# Substitutions in a minibinder against superoxide dismutase

Target, superoxide dismutase from the PVC group: MKIFYSLLICTVLSIVMQSSQAHCQIPCGIYDDLMRIHMMEEHVVTIEKSIKKLAEKPNQNQAIRWVMSKDSHADQLSEIVTYYFMTQRIKPSMPDYAKKLGLLHEILVASMKAKQEADLKHVKTLNELIHAFEHAYLGEAHQH

Starting minibinder: SEIEYLRHLLRSFQRFYRKYERRERANPGTPEGEQARRQRRRVQRHMQYVREVLQYLEAQAAS

Here is the predicted structure of the unmutated complex.
Amino acid sequence: MKIFYSLLICTVLSIVMQSSQAHCQIPCGIYDDLMRIHMMEEHVVTIEKSIKKLAEKPNQNQAIRWVMSKDSHADQLSEIVTYYFMTQRIKPSMPDYAKKLGLLHEILVASMKAKQEADLKHVKTLNELIHAFEHAYLGEAHQH
Amino acid sequence: SEIEYLRHLLRSFQRFYRKYERRERANPGTPEGEQARRQRRRVQRHMQYVREVLQYLEAQAAS
Repeated sequence: MKIFYSLLICTVLSIVMQSSQAHCQIPCGIYDDLMRIHMMEEHVVTIEKSIKKLAEKPNQNQAIRWVMSKDSHADQLSEIVTYYFMTQRIKPSMPDYAKKLGLLHEILVASMKAKQEADLKHVKTLNELIHAFEHAYLGEAHQH
Repeated sequence: SEIEYLRHLLRSFQRFYRKYERRERANPGTPEGEQARRQRRRVQRHMQYVREVLQYLEAQAAS
């Protein structure tokens, strides 16, 4: 009886340890986080392209399309910040919780300003804030 | 499943890799091209990690 329980406990502990190691190779959705950050960066590239195209003084129809593109991509950026990071990934128990939320809020404000004004200063601000957020959120792990 | 999830991530990173590669090639010797090169290399590292885990899990499922 006692020998069978000991073998069972050792077998269960071995299986649990193997499962934990397999899950830790993709640690807790870090690659989902990285994918979302790449998506955010590409939205900023599209915002930048749209602002540069507007500065070329296109005809009215083209200008409207560039404004719609700029605003749509600013909205998609804001959706990632709110629906993914703020609601699913940033938890009160995390180190630097207030800093991470502050950076995300600054990204939302800069995204709103990029909709209100077609100015490359907002692209510069967005790029700086996204980089700062990535560094704060992923820390030294993302330096690979 | 976890395998399908990782295949989705790998496909997503492959699309970013090709996008950065095209941007790098279209902008030689410029800051835009250099930024694209850095991002391509970064995504390449992400793909290497995901591929290694995927290969491990696929081998486990086949045994």

Nothing here is measured experimentally; all structures and binding effects are computational predictions.

1. Tyr20, on the binder's first helix, lies against the target's His38 and hydrogen-bonds to it. How does Y20S change affinity for the target? It probably lowers it sharply, and the starting design remains the template, the best design so far and the basis of the next step. The variant has no reliable predicted placement. Serine keeps a hydroxyl, but it lacks the ring and is likely too short to reach His38.

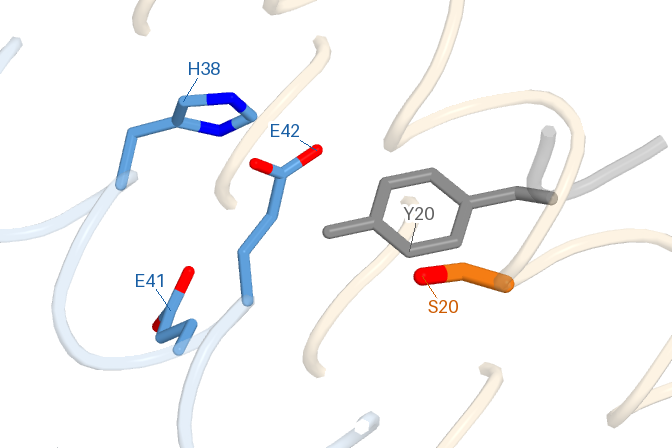
Y20S near target His38, Glu41 and Glu42, with the old side chain in gray, the new one in orange and target residues in blue. Each close-up shows one of several predicted models, with close polar atoms joined by dashes; the text follows the consensus of the predictions, so the two can differ.

2. The binder's Glu2, early in the first helix, makes no lasting contact with the target. How does E2S alter the interaction? The predicted interaction is diminished, and the template keeps Glu2. The variant's position on the target is uncertain, and no lost contact explains the result.

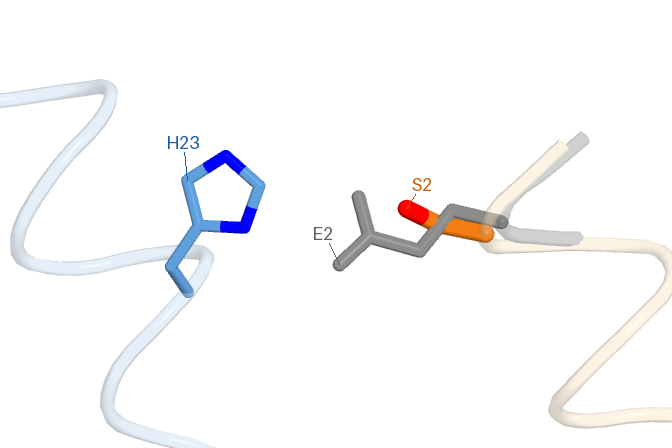
E2S near target His23, with the variant laid onto the template's pose.

3. The binder's Leu9, on the first helix, rests against target Tyr31 and Met35, while its Tyr49 meets Tyr31 from the second helix. Does the L9S/Y49E variant still hold onto the target as well as before? Yes, it is predicted to hold even better, and it becomes the template. Both new residues only graze Tyr31, but the binder shifts and brings its Leu6 against that ring. Less bulk around Tyr31 may allow a better fit, though this step cannot credit either substitution alone.

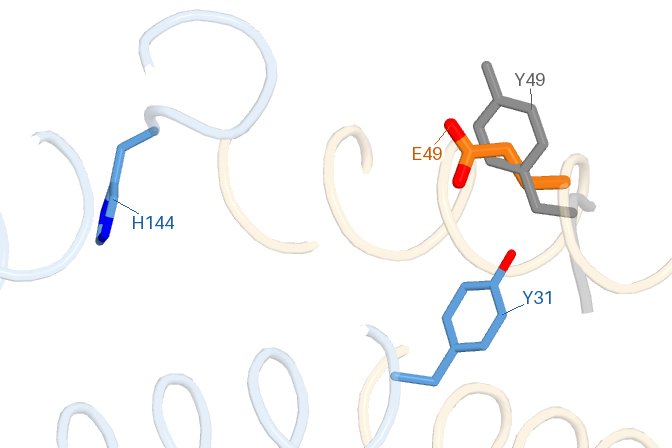
Y49E beside target Tyr31 and His144.

4. Gln39, on the binder's second helix, hydrogen-bonds to target Glu41. What does Q39L do to affinity? It probably lowers it greatly, so Gln39 stays. No dependable bound arrangement emerges. Leucine's side chain cannot donate a hydrogen bond, and it likely leaves the Glu41 carboxylate facing a nonpolar group.

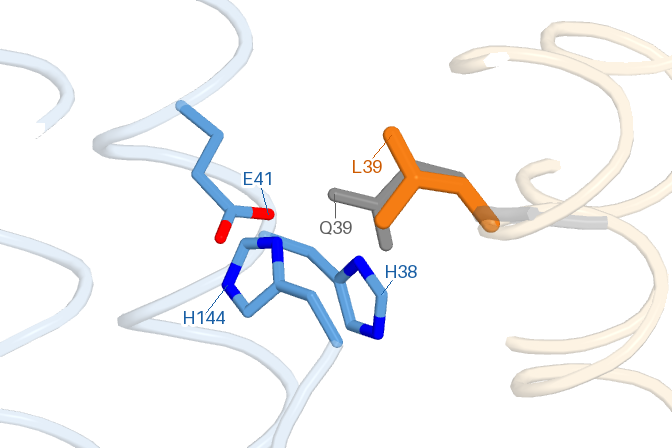
Q39L superimposed on the template's pose, with target His38, Glu41 and His144.

5. The template's Tyr20 meets target His38 through both packing and a hydrogen bond. How does Y20L alter the interaction between binder and target? The predicted interaction is greatly diminished, and the template is unchanged. The variant cannot be placed with confidence. Since neither serine's hydroxyl nor leucine's nonpolar bulk suffices, the site seems to favor tyrosine's combination of a flat ring and a far-reaching polar tip.

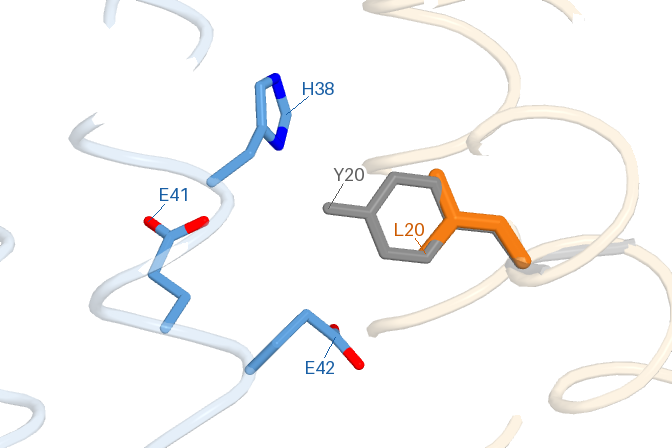
Y20L overlaid on the template's pose, beside target His38, Glu41 and Glu42.

6. Ser12, on the binder's first helix, sits against target Met35. Does the S12V variant hold on as well as the template? Yes, it is predicted to hold far better, and it becomes the new template. Val12 still lies against Met35, while the binder's Val43 loses its close contact with target His38. Valine's methyl groups probably suit the nonpolar methionine side chain better than a hydroxyl, which is costly to withdraw from water.

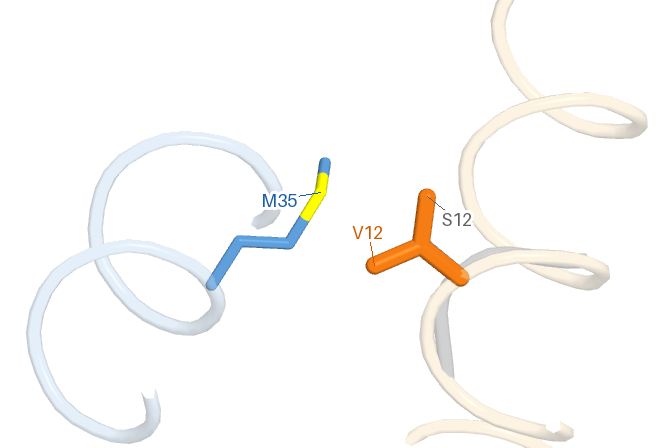
S12V next to target Met35.

7. Val43, on the binder's second helix, now only brushes target His38. How does V43Y change affinity? It probably lowers it steeply, and Val43 is retained. The variant finds no convincing position on the target. The binder's Phe16, Tyr20 and Arg42 already surround His38, so there may be no room for another large side chain.

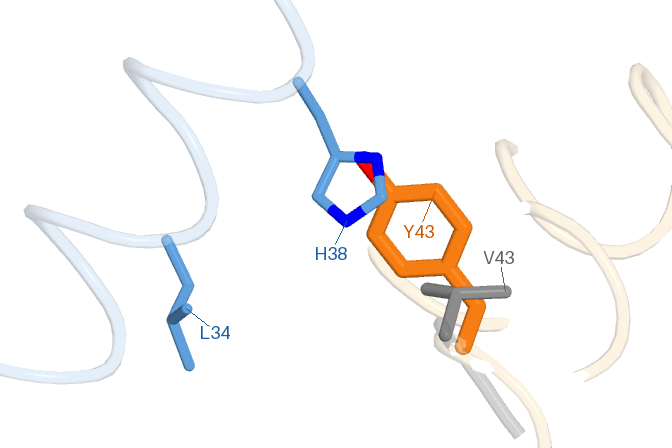
V43Y placed on the template's pose, with target Leu34 and His38.

8. The binder's Tyr20 lies against target His38 and hydrogen-bonds to it, and one turn along the helix its Arg23 forms a salt bridge with target Glu42. How does Y20N/R23Y affect the interaction? It is predicted to weaken it greatly, and neither substitution is kept. The bound geometry is unresolved. Asparagine lacks tyrosine's ring and reach, and tyrosine lacks arginine's positive charge. Either loss could matter, although steps 1 and 5 suggest that removing Tyr20 would be enough.

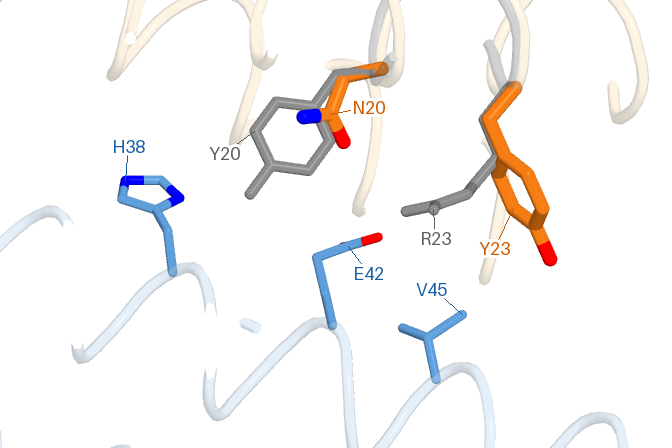
Y20N/R23Y laid onto the template's pose, near target His38, Glu42 and Val45.

9. Tyr5, on the binder's first helix, leans against target Tyr31 and Asp32. Does the Y5I variant grip the target as well as before? No, its predicted grip is much weaker, so Tyr5 stays. Ile5 only skims Asp32, and the binder shifts, restoring the contact between its Val43 and target His38. The shorter, branched isoleucine probably cannot cover the surface that the ring spans, and the regained contact does not appear to compensate.

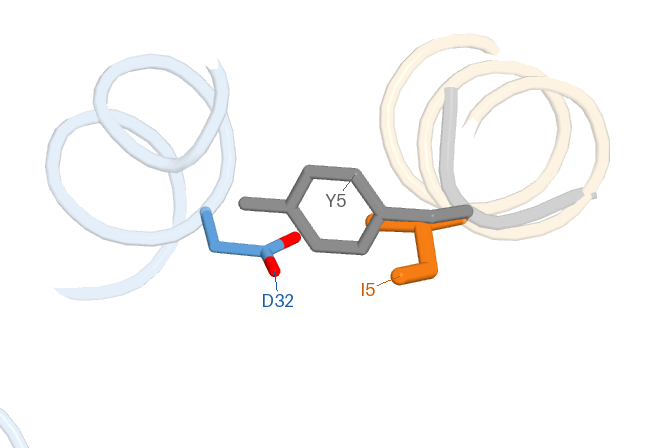
Y5I beside target Asp32, with the old binder laid onto the new pose.

10. The binder's Phe16, in the middle of the first helix, nestles against target His38, Met39 and Glu42, and its Tyr56, late in the second, touches target His23. How does F16L/Y56N change affinity? It probably reduces it by a wide margin, and the template keeps both rings. No trustworthy complex is predicted. The smaller side chains likely give up packing surface, but their separate effects cannot be told apart.

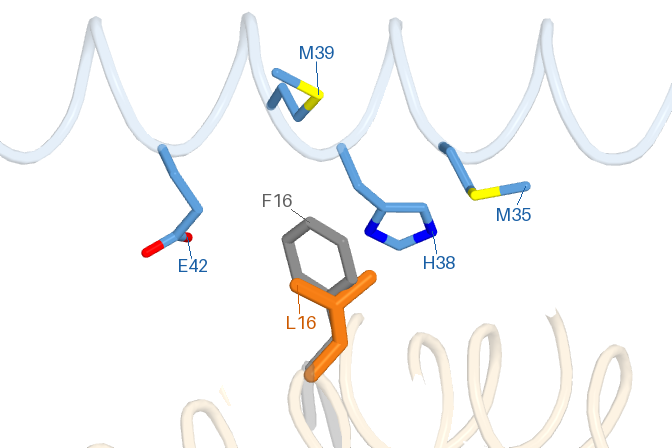
F16L superimposed on the template's pose, among target Met35, His38, Met39 and Glu42.

11. Arg38, on the binder's second helix, has no consistent partner on the target. How does R38Q alter the interaction? The computed interaction is greatly diminished, and Arg38 remains. The variant's placement is unreliable, which direct contacts do not explain. One possibility is that the positive charge helps at a distance, since this face of the target carries several acidic residues.

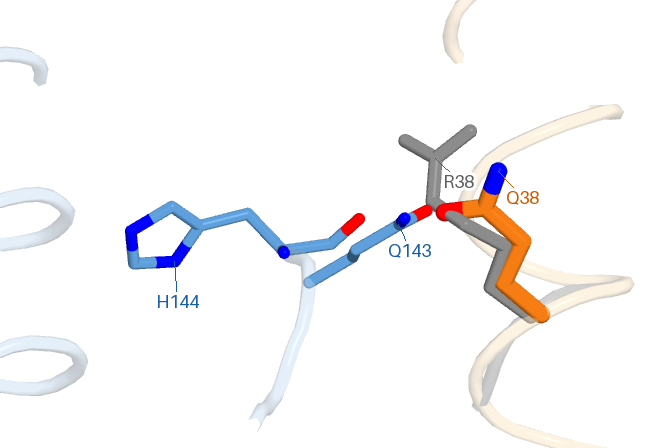
R38Q overlaid on the template's pose, near target Gln143 and His144.

12. In the current template, the binder's Ser9 sits against target Tyr31. Does the S9L variant, which restores the starting residue, hold on as well as before? No, it is expected to hold far less well, and Ser9 stays. It has no well-defined binding position. Leucine is accommodated in the starting design, but alongside the binder's Val12 and Glu49 it may crowd the shifted interface. This favors a small residue here in the present template, without settling what Y49E contributes in step 3.

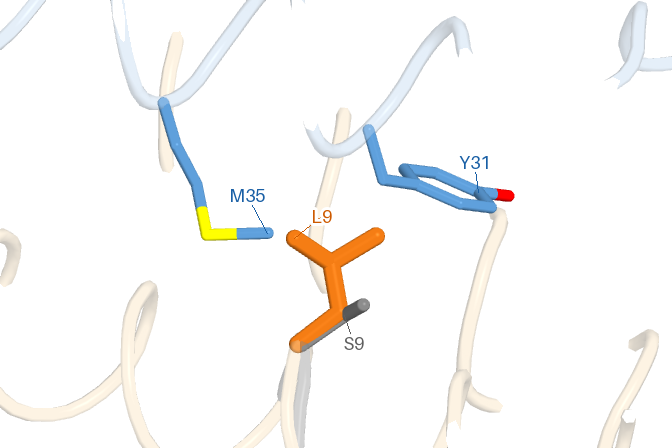
S9L placed on the template's pose, with target Tyr31 and Met35.

13. Arg42, on the binder's second helix, lies along target His38 and forms salt bridges with target Glu41 and Glu134. How does R42Y change affinity? It probably lowers it sharply, and the template stands. The variant cannot be reliably positioned. A tyrosine ring could in principle lie against histidine, but it offers the glutamates no positive charge, which is the likely cost.

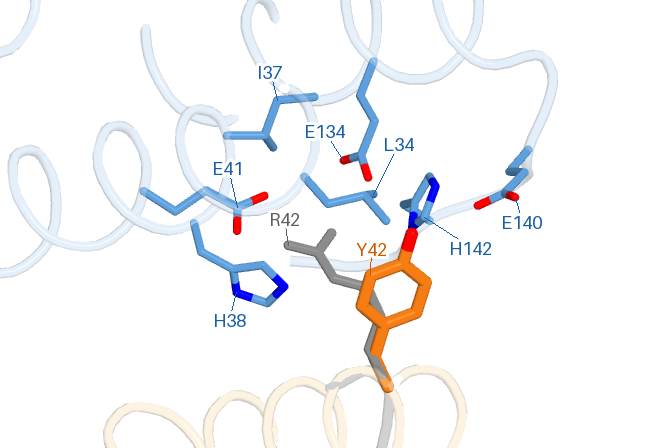
R42Y laid onto the template's pose, with target Leu34, Ile37, His38, Glu41, Glu134, Glu140 and His142.

14. The binder's Arg42 again starts out against target His38 and paired with Glu41 and Glu134. How does R42A alter the interaction? The predicted interaction is greatly diminished, so Arg42 is kept. No clear bound structure results. Alanine is too small to crowd its neighbors and is well suited to a helix, so both results at this position point to the loss of arginine's charge and reach more than to a clash.

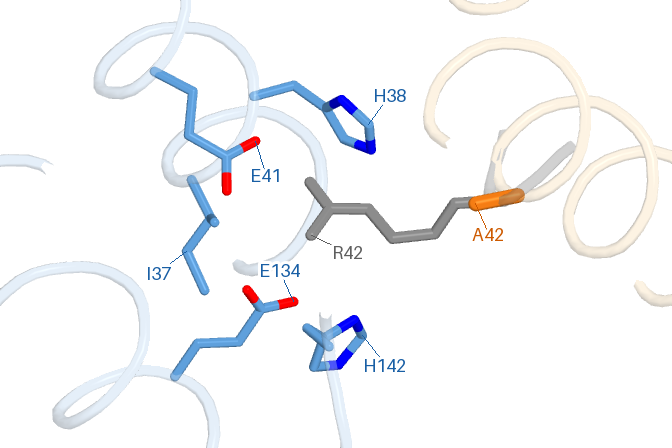
R42A superimposed on the template's pose, with target Ile37, His38, Glu41, Glu134 and His142.

15. Val53, on the binder's second helix, makes a nonpolar contact with target Ile26. Does the V53D variant still hold onto the target as well? Yes, it is predicted to hold far better, and it becomes the template. Asp53 hydrogen-bonds to target Tyr31, and the binder's Glu49 gains a backbone hydrogen bond with the same residue. A carboxylate is a good hydrogen-bond acceptor, and securing Tyr31 with polar contacts is apparently worth more than the contact with Ile26.

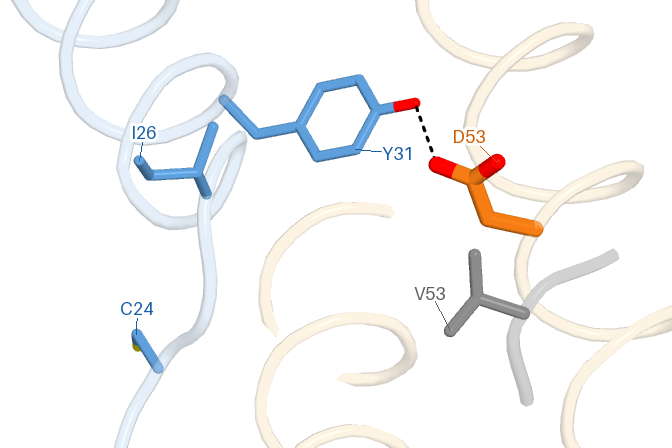
V53D near target Cys24, Ile26 and Tyr31.

16. The binder's Arg23 forms a salt bridge with target Glu42, while its His46, on the second helix, touches target Leu34 and hydrogen-bonds to His38. What does R23Y/H46M do to affinity? It probably lowers it greatly, and neither substitution is carried forward. How the variant would sit is uncertain. Tyrosine cannot keep the salt bridge, and methionine is a poor hydrogen-bond partner, so either may be responsible. As in step 8, the effect of R23Y is not isolated.

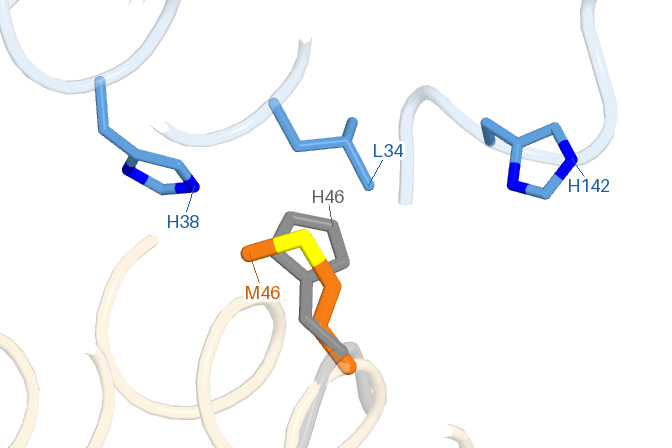
H46M overlaid on the template's pose, beside target Leu34, His38 and His142.

17. On the binder's first helix, Val12 touches target Met35, and Phe13 fits against target Tyr31, Leu34 and Met35. How does V12F/F13D alter the interaction? The modelled interaction is much weaker, and the template is unchanged. The variant settles into no credible position. Aspartate would push a charge into a nonpolar patch, and phenylalanine may be too large for position 12, but the blame cannot be divided between them.

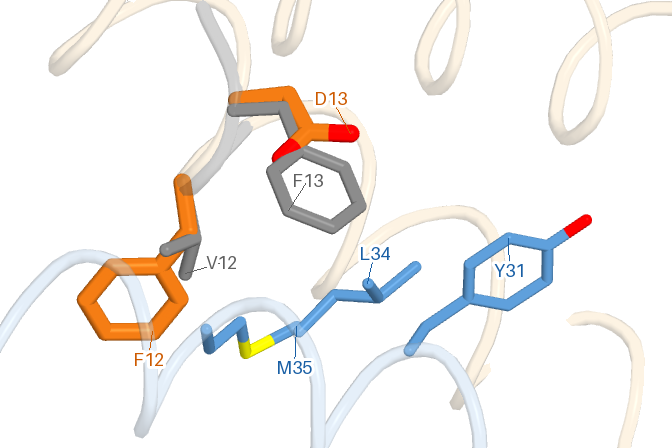
V12F/F13D placed on the template's pose, with target Tyr31, Leu34 and Met35.

18. Ser1, in the loop at the binder's amino terminus, has no persistent contact with the target. Does the S1W variant hold on as well as before? No, it is predicted to hold far less well, and Ser1 stays. The bound arrangement becomes doubtful, and the contacts offer no explanation for so large an effect.

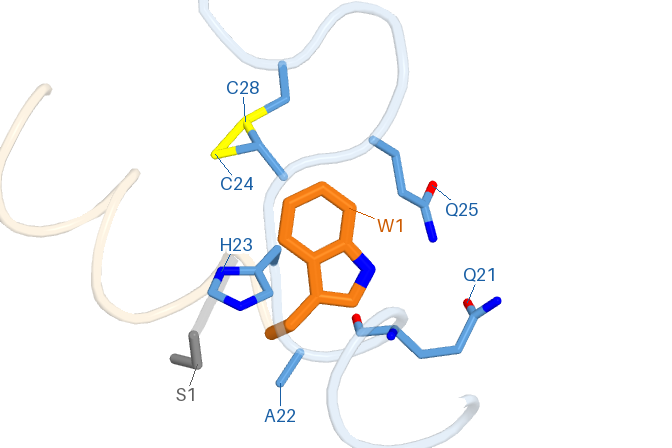
S1W laid onto the template's pose, near target Gln21, Ala22, His23, Cys24, Gln25 and Cys28.

19. The binder's Glu49 rests against target Tyr31 and shares a backbone hydrogen bond with it. How does E49D change affinity? It probably leaves it about unchanged, and the template keeps Glu49. Asp49 preserves the packing and the hydrogen bond. Shortening the side chain likely matters little because the charge is the same and the bond involves the backbone.

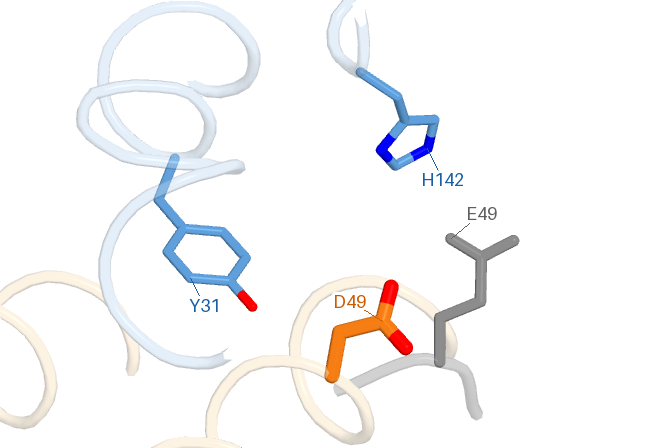
E49D beside target Tyr31 and His142.

The best design overall carries L9S/S12V/Y49E/V53D and is predicted to bind far better than the starting design, with a confidently modelled interface.

Its sequence: SEIEYLRHSLRVFQRFYRKYERRERANPGTPEGEQARRQRRRVQRHMQEVREDLQYLEAQAAS

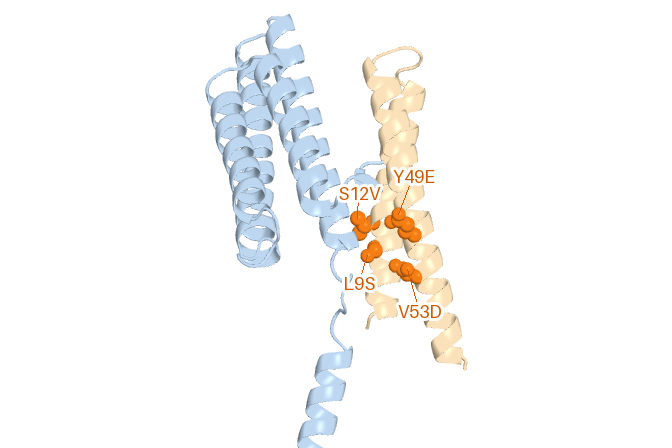
The whole final complex, with the target in pale blue, the binder in pale orange and the side chains that differ from the start as orange spheres.

Against this target, the predictions favor a binder that covers two neighboring patches. The first, around target Tyr31, Leu34 and Met35, is largely nonpolar. Here the favored binder has aromatic rings at Tyr5 and Phe13, a compact nonpolar Val12 against Met35, and a small Ser9 beside Tyr31. The binder's Leu6 and Val50 add packing around Tyr31, while Asp53 and backbone hydrogen bonds at positions 49 and 50 give it polar partners. Glutamate and aspartate serve about equally at position 49.

The second patch is target His38 with the acidic Glu41, Glu42 and Glu134. Here the predictions favor a hydrogen-bonding ring at the binder's Tyr20, a hydrogen-bond donor at Gln39 and a long, positive side chain at Arg42, each supported by single substitutions. The binder's Phe16 and His46 also meet His38, and its Lys19 and Arg23 pair with Glu42, although none of these is varied alone.

The predictions disfavor replacing the binder's rings at positions 5 and 20 with smaller groups, removing its partners for the target's glutamates, and adding bulk at positions 9 and 43. A charge at position 13 is also suspect, though it is tested only in a pair. Even the binder's Ser1, Glu2 and Arg38 cannot be assumed free to change, since the substitution tried at each lowers predicted binding without removing any lasting contact.